Target, a bacterial MIP18 family-like domain-containing protein: MSDKLPEEVIPLAESGGERQPEAKRTDGKSHVDSAPGDTTDLLKESVVAALKTVYDPEIPVNIYELGLIYNIIIDEDQNVHVDMTLTSPACPAAQELPAAARRSIEHIQEVKSAHIEIVFDPPWGPDKMSDVAKVELGFM

Starting binder, a nanobody numbered sequentially along its chain: QVQLQESGGGLVQAGGSLRLSCAASGSVSGIGGMGWYRQAPGKQREFVAISSRKYIWYAGSVKGRFTISRDNAKNTVYLQMNSLEPEDTAVYYCNVYIGKRFYWGQGTQVTVSA

Computed backbone of the complex, before any changes:
């Protein structure tokens, strides 16, 4: 009954190898980011969060919830390209908003570069706003 | 069923003024916002002005020259357009937010001659 040395010597540390590592690594790709797609998805969330810190100077809503961001593309080298619009082509913030958006993205540690392209097609309108923005602005 | 009727468009010389109206009728309880868009020949439709329950805002090109207002009792939105320029020539559309949907009017032509 006291023959427990073999049990104690047999390392069961592999039982510490959890199903989480296998469940998240069964496809051979780490959820941390062993594949380009997974890294890009996490970085895209960071880019969206950065854009949410940039506010329109006349409307008290960040530019992402306002619907000014039409496209975000992140390549495998972590260069970020953003298609952004303005509430109007003659907006006084036409120079400052794109620069603020670019700087907010460039502050992300993983980002190699950021480029903001201003586009006006399709034209912006209140229908581009998120439901959060519509509530904030008094539509809902 | 929602119906929007714009009026007040027309021909005016540069520097002149016009006032547009848009009356909403039908199932119009709970209007959340009313506004104006415009479309010039060969261009995409663009935002001009909007009045929500809390805010009014304008496109930069019209700020200081155009004034939006509402008469909620009549479910009507107005656009006072002053200091008109030839670049303001467009079809002006009323836009109304009701029941989580945007409704569009048929448009009224504004023409500003040099």

The site centered on the target's C-terminal stretch, Asp121 to Met140, a mix of loop and helix, with loop residues Glu58, Ile59, Pro60 and Ser88 also taking part. The nanobody met it mainly with CDR2, CDR3 and the framework. All structures and effects on binding here came from computational prediction, not measurement. Each candidate was compared with its parent, the best design up to that point.

## Candidate 1: Gly33Ala and Phe102Trp

Gly33 in CDR1 only grazed target Phe139, while Phe102 in CDR3 lay against target Pro126, Asp127 and Lys134. Predicted binding was improved, and this became the parent.

Ala33 now rested on Phe139, and Trp102 traded Pro126 for Phe139. Framework Tyr37 also gained a hydrogen bond to the target's Asp127 backbone. Burying the Phe139 ring more fully probably helped, though either mutation could have been responsible.

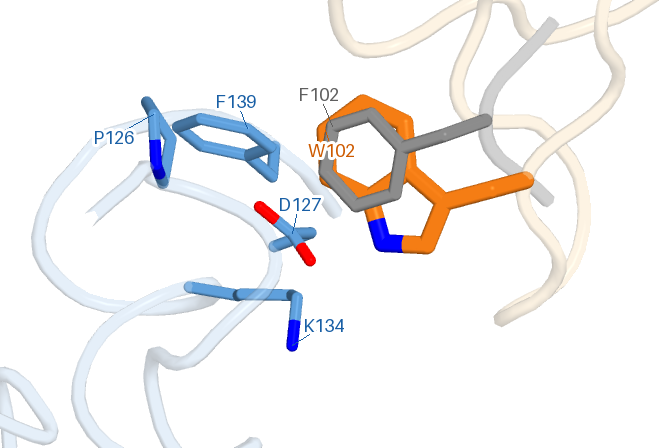
Phe102Trp near target Pro126, Asp127, Lys134 and Phe139, with the old side chain gray, the new one orange and target residues blue. In every panel, a dashed line is a polar contact in that particular model; only those that persist from model to model count as bonds in the text.

## Candidate 2: Gly32Ala and Tyr55Leu

Gly32 in CDR1 brushed target Gly138 and Phe139, and Tyr55 in CDR2 covered target Pro60 and Leu137. Predicted binding was essentially unchanged, so the parent stayed.

Ala32 reached Phe139, while Leu55 kept only Leu137. Binder Trp57 exchanged target Leu137 and Phe139 for Thr87 and Trp124. Small gains and losses may have canceled.

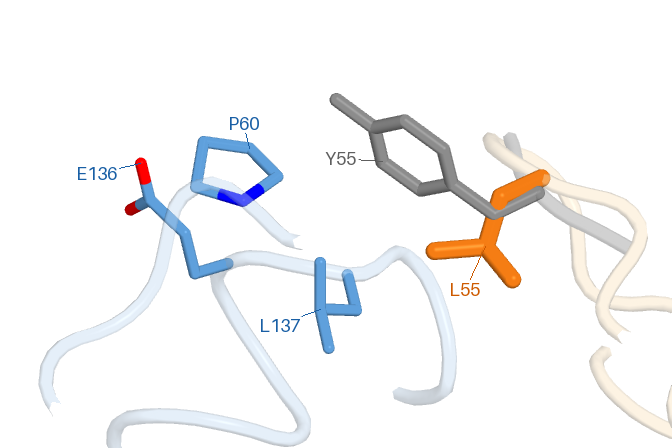
Tyr55Leu beside target Pro60, Glu136 and Leu137.

## Candidate 3: Ser52Thr and Tyr97Phe

Ser52 in CDR2 hydrogen-bonded to the target's Leu137 backbone and touched Phe139. Tyr97 in CDR3 sat against target Lys134, Phe139 and Met140. Predicted affinity stayed about level, and neither mutation was kept.

Thr52 preserved the serine's interactions and added contact with Gly138, while Phe97 matched the tyrosine's contacts. The hydroxyl at 97 therefore seemed dispensable.

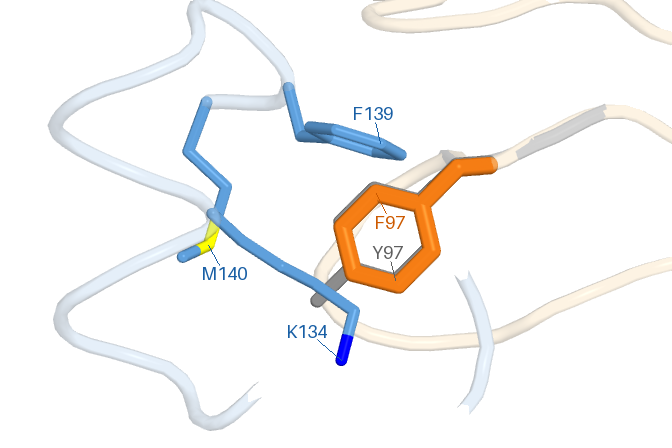
Tyr97Phe among target Lys134, Phe139 and Met140.

## Candidate 4: Ser52Gly and Trp102Phe

Ser52 supplied the hydrogen bond to target Leu137, and Trp102 spanned target Asp127, Lys134 and Phe139. The result was a large predicted loss.

The binder could not be placed with confidence. Phenylalanine had been workable at 102 in the starting design, so suspicion fell more on glycine, which has no hydroxyl and can loosen a loop.

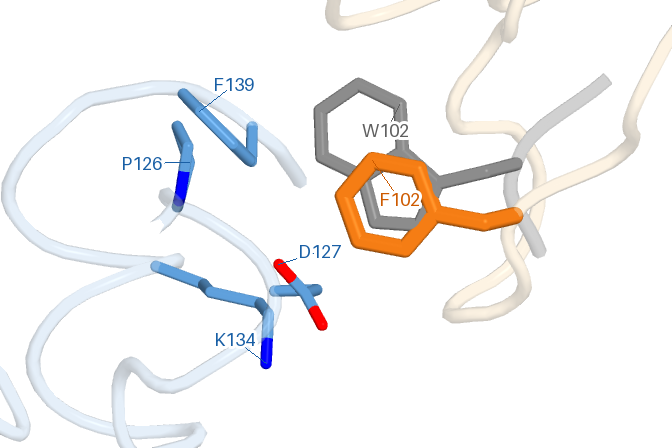
Trp102Phe with target Pro126, Asp127, Lys134 and Phe139.

## Candidate 5: Ser52Gly and Arg53Glu

Next to Ser52 and its bond to target Leu137, Arg53 made a backbone-to-backbone hydrogen bond with target Gly138. Predicted affinity was far lower.

Again no reliable complex emerged. The shared Ser52Gly strengthened the case for a hydroxyl at 52, although the charge reversal at 53 may have contributed.

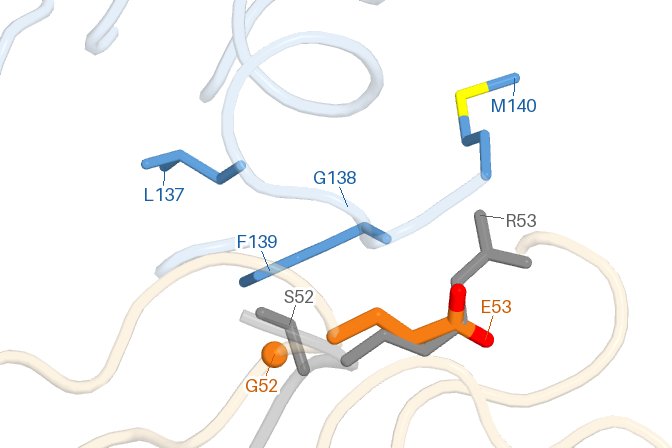
Arg53Glu and Ser52Gly by target Leu137, Gly138, Phe139 and Met140.

## Candidate 6: Tyr55Lys and Tyr97Arg

Tyr55 lay on target Pro60 and Leu137, and Tyr97 on target Lys134, Phe139 and Met140. This candidate was expected to be a weaker binder.

The pose shifted, and Lys55 found no lasting partner. Arg97 formed a salt bridge with target Asp131, but left Phe139 and sat near the like charge of Lys134. Both positions appeared better suited to nonpolar packing.

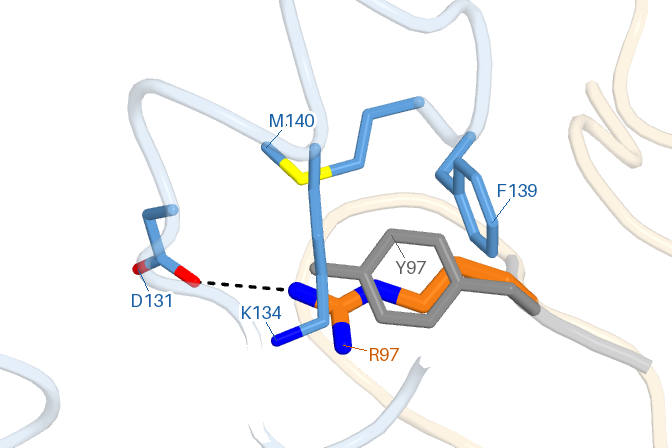
Tyr97Arg near target Asp131, Lys134, Phe139 and Met140.

## Candidate 7: Tyr55Ile and Lys100Arg

Tyr55 contacted target Pro60 and Leu137, while Lys100 in CDR3 touched only target Met140. Predicted affinity increased, and both mutations were carried forward.

Ile55 kept Leu137, and Arg100 added a salt bridge to target Asp131 without leaving Met140. Ile55 and Trp57 behaved much as Leu55 and Trp57 had in candidate 2, which made arginine's longer reach the likelier explanation, though it was not isolated.

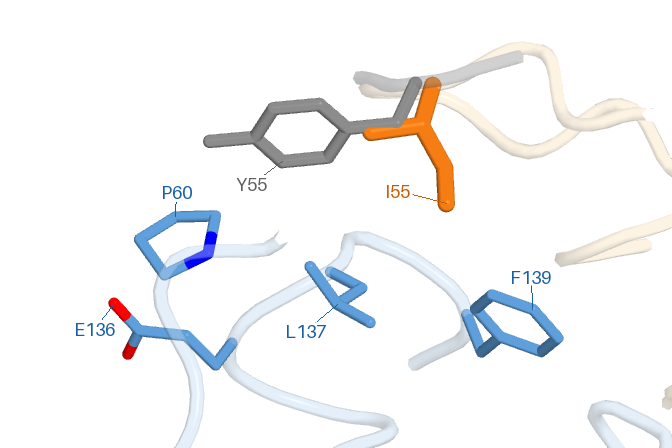
Tyr55Ile beside target Pro60, Glu136, Leu137 and Phe139.

## Candidate 8: Gly32Leu and Lys54Trp

Gly32 skimmed target Gly138 and Phe139. Lys54 in CDR2 hydrogen-bonded to the target's Glu136 backbone and lay along Leu137 and Gly138. Predicted binding was sharply reduced.

The prediction settled on no dependable arrangement. Two bulky side chains may have crowded the target's tail where CDR1 and CDR2 approached it.

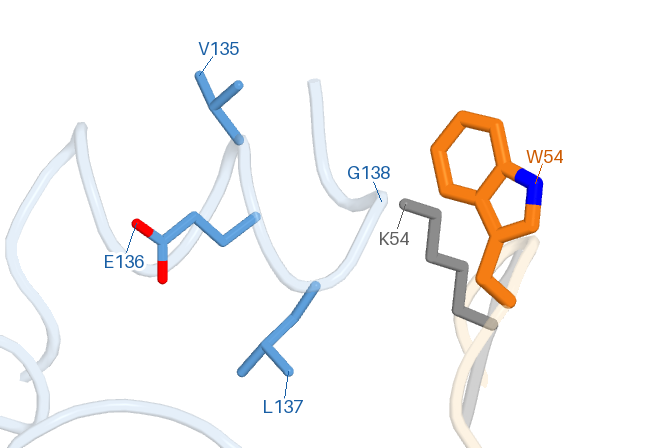
Lys54Trp with target Val135, Glu136, Leu137 and Gly138.

## Candidate 9: Lys54Asn and Trp102Tyr

Lys54 engaged target Glu136, Leu137 and Gly138, and Trp102 covered target Asp127, Lys134 and Phe139. Predicted affinity decreased steeply.

Asn54 reproduced the lysine's contacts, but Tyr102 fell short of Phe139. Binder Arg53 also lost its bond to Gly138, and Gln44 its contact with target Pro122. The smaller ring at 102 plausibly left Phe139 less well covered.

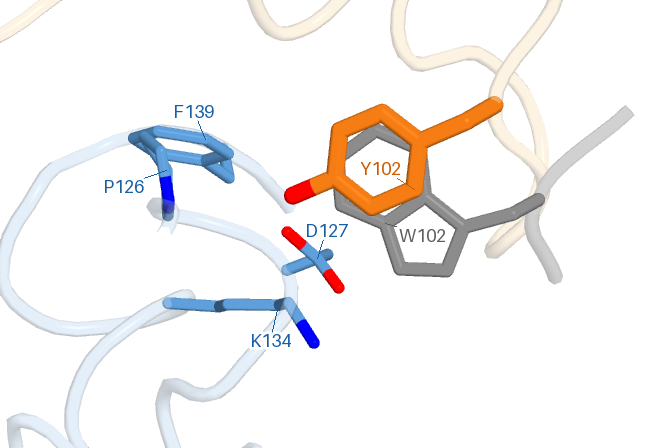
Trp102Tyr near target Pro126, Asp127, Lys134 and Phe139.

## Candidate 10: Ser52Trp and Lys54Phe

Ser52 and Lys54 hydrogen-bonded to the target backbone at Leu137 and Glu136, respectively. Replacing them brought a predicted loss.

The nanobody docked differently, with Trp52 against target Ile59, Trp124 and Met129, and Phe54 just grazing Ser88. Large rings probably could not fit the original close approach to the backbone.

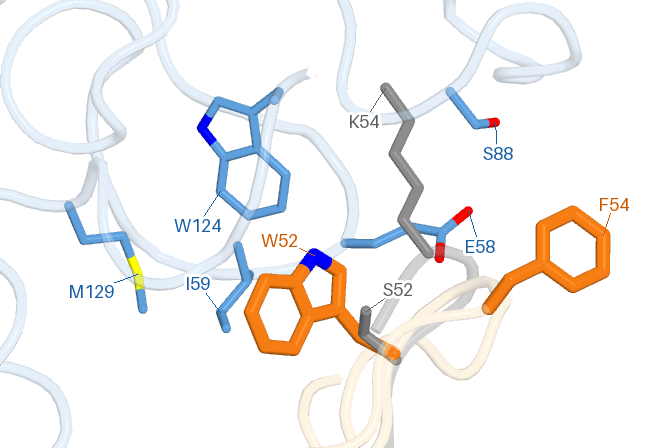
Ser52Trp and Lys54Phe with target Glu58, Ile59, Ser88, Trp124 and Met129.

## Candidate 11: Ala33Asn and Ile50Leu

Ala33 touched target Phe139, and Ile50 in CDR2 bridged target Pro126 and Phe139. The candidate was expected to be a much weaker binder.

No trustworthy pose was found. A larger, polar asparagine would likely sit poorly against Phe139, though leucine's different branching could also have mattered.

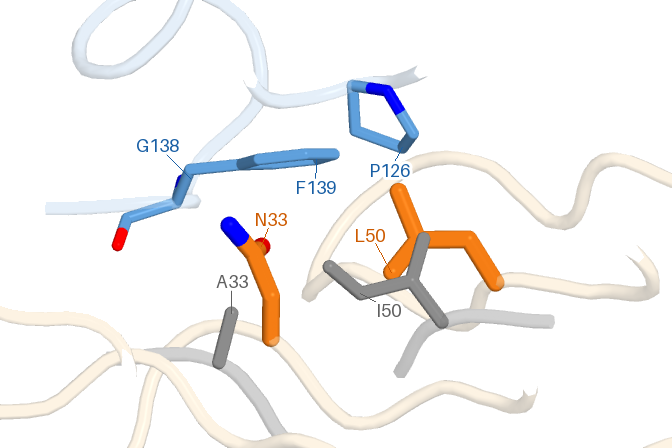
Ile50Leu and Ala33Asn around target Pro126, Gly138 and Phe139.

## Candidate 12: Trp57Leu and Ile98Ala

Trp57 in CDR2 reached target Ile59, Leu66, Thr87 and Trp124, whereas Ile98 in CDR3 made no persistent target contact. There was a predicted gain, making this the new parent.

Leu57 retained only Ile59, and Ala98 stayed off the target. Binder Trp102 picked up Pro126, but Arg53 and Lys54 lost their hydrogen bonds to the target backbone. These contacts did not readily explain the result. Less bulk may have let the loops settle better.

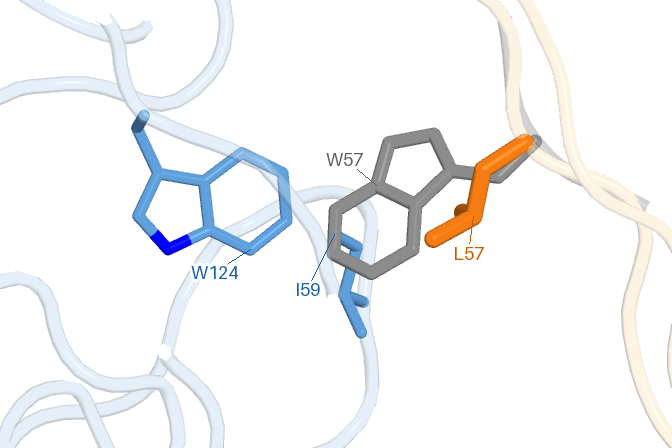
Trp57Leu beside target Ile59 and Trp124.

## Candidate 13: Gly32Pro and Ser52Asn

Gly32 lightly met target Gly138 and Phe139, while Ser52 bonded to Leu137 and touched Phe139. Predicted affinity was much lower.

Pro32 had no stable contact. Asn52 hydrogen-bonded to the backbones of both Leu137 and Gly138 but gave up packing on Phe139. That lost packing, or proline's constraint on CDR1, may have outweighed the extra bonding.

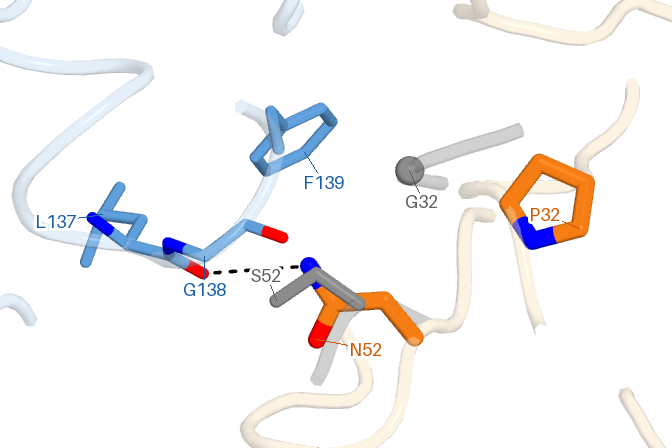
Ser52Asn and Gly32Pro by target Leu137, Gly138 and Phe139.

## Candidate 14: Ile55Phe and Tyr97Trp

Ile55 rested on target Leu137, and Tyr97 on target Lys134, Phe139 and Met140. Predicted binding was greatly reduced.

Phe55 added target Ile59 and Trp97 kept the tyrosine's partners, while Trp102 slipped off Pro126. The larger rings may have pushed the binder out of its best fit, but the contacts gave little reason for so large a drop.

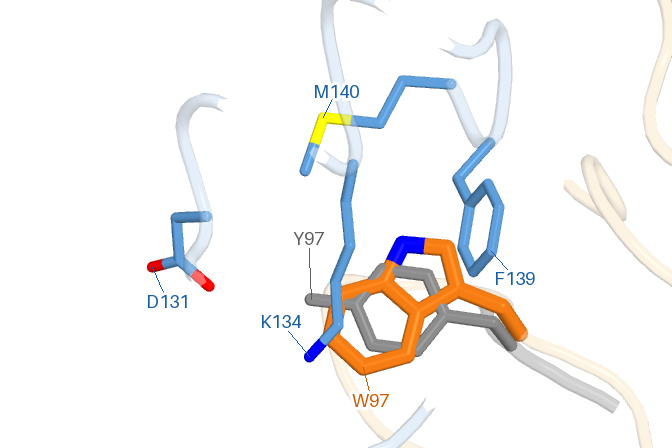
Tyr97Trp among target Asp131, Lys134, Phe139 and Met140.

## Candidate 15: Ile50Asp and Arg100Trp

Ile50 lay between target Pro126 and Phe139, and Arg100 paired with target Asp131 while touching Met140. Predicted affinity decreased.

In a shifted pose, Asp50 still met the same nonpolar rings, an unfavorable setting for a carboxylate. Trp100 contacted target Asp131, Val135 and Met140 but could not form a salt bridge. Either mutation could have been costly.

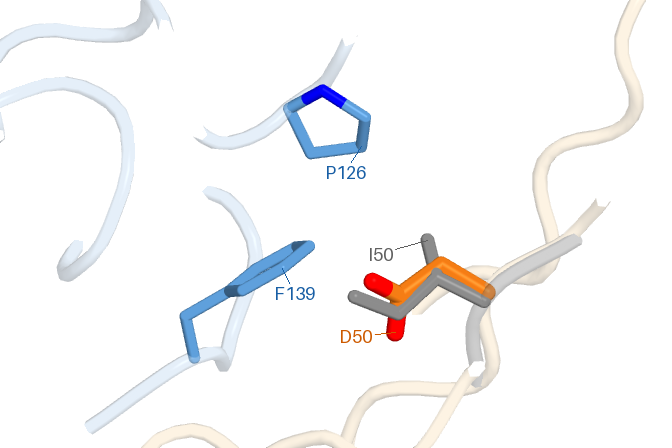
Ile50Asp next to target Pro126 and Phe139.

## Candidate 16: Ala33Ile and Leu57Asn

Ala33 sat on target Phe139 and Leu57 on target Ile59. This pair gave a large predicted loss.

The complex could not be modeled confidently. As with Asn33, a side chain larger than alanine may not have fit beside Phe139, and Asn57 also removed a hydrophobic partner for Ile59.

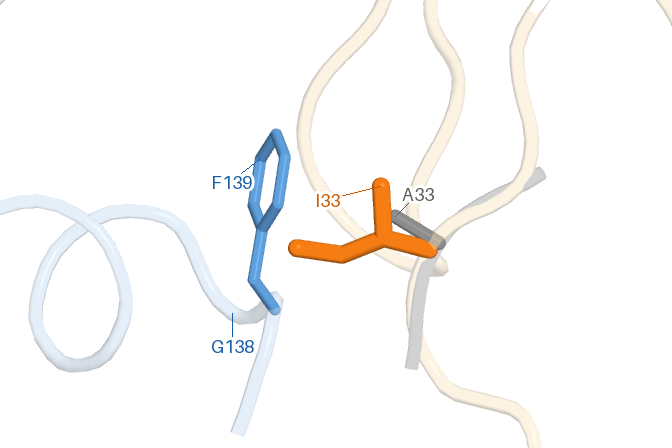
Ala33Ile with target Gly138 and Phe139.

## Candidate 17: Ile50Phe and Arg100Tyr

Ile50 contacted target Pro126 and Phe139, and Arg100 held target Asp131 and Met140. The candidate was expected to be a far weaker binder.

Phe50 kept both partners, but Tyr100 retained only Met140. Binder Arg53 and Lys54 recovered their hydrogen bonds to the target backbone, which apparently could not offset the missing salt bridge or the added bulk at 50.

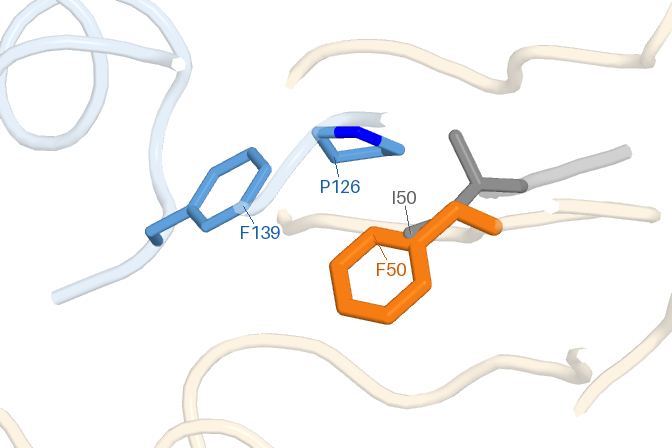
Ile50Phe next to target Pro126 and Phe139.

## Candidate 18: Ile50Leu and Ile55Phe

Ile50 touched target Pro126 and Phe139, and Ile55 touched target Leu137. Predicted binding was reduced.

Leu50 kept the same partners, and Phe55 spread onto target Ile59 and Pro60. As in candidate 14, which shared Phe55, Leu57 gained target Trp124 while Trp102 lost Pro126. The ring at 55 may have tilted the binder unfavorably.

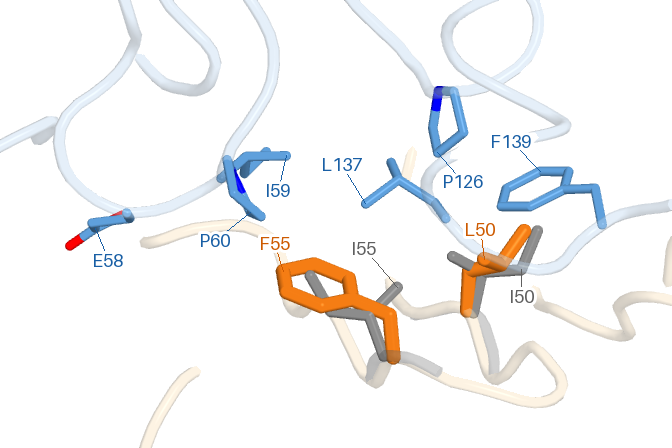
Ile55Phe and Ile50Leu with target Glu58, Ile59, Pro60, Pro126, Leu137 and Phe139.

## What the target wanted from a binder

Candidate 12 was the best overall, with a confidently modeled interface and far higher predicted affinity than the starting design. It carried Gly33Ala, Tyr55Ile, Trp57Leu, Ile98Ala, Lys100Arg and Phe102Trp.

Final sequence: QVQLQESGGGLVQAGGSLRLSCAASGSVSGIGAMGWYRQAPGKQREFVAISSRKIILYAGSVKGRFTISRDNAKNTVYLQMNSLEPEDTAVYYCNVYAGRRWYWGQGTQVTVSA

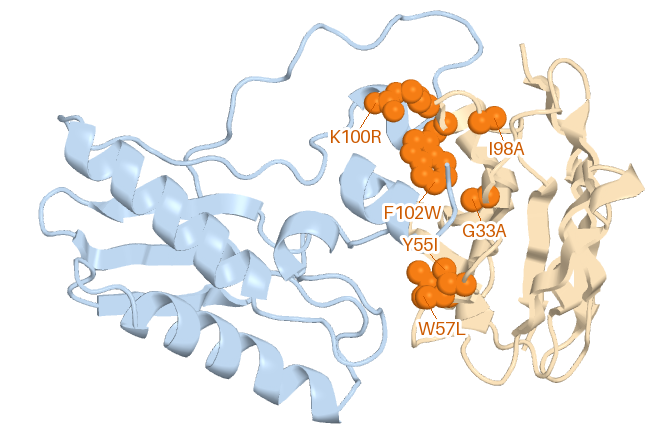
The whole final complex, with the target pale blue, the binder pale orange and the side chains that differ from the start as orange spheres.

The predictions favored a close-fitting enclosure of target Phe139: a small alanine at binder position 33, isoleucine at 50, tyrosine or phenylalanine at 97, and tryptophan at 102, which also covered target Pro126. Position 52 suited a small hydroxyl side chain, serine or threonine, bonded to the target's Leu137 backbone. Arginine at 100 paired with target Asp131, and aliphatic residues at 55 and 57 were enough for target Leu137 and Ile59.

The unmutated framework completed the interface. Tyr37 and Gln44 hydrogen-bonded to target Asp127 and Asp121, Phe47 lay on target Gly125 and Pro126, and Lys63 formed a salt bridge with target Glu58.

Since mutations always came in pairs, individual blame remained an inference. The predictions disfavored designs with bulk at 32, 33, 52 or 54, glycine or asparagine at 52, charge at 50, 55 or 97, phenylalanine at 55, or an aromatic ring in place of Arg100. Extra contacts and hydrogen bonds did not reliably raise predicted affinity, and the fit around Phe139 and the pairing with Asp131 were the better guides.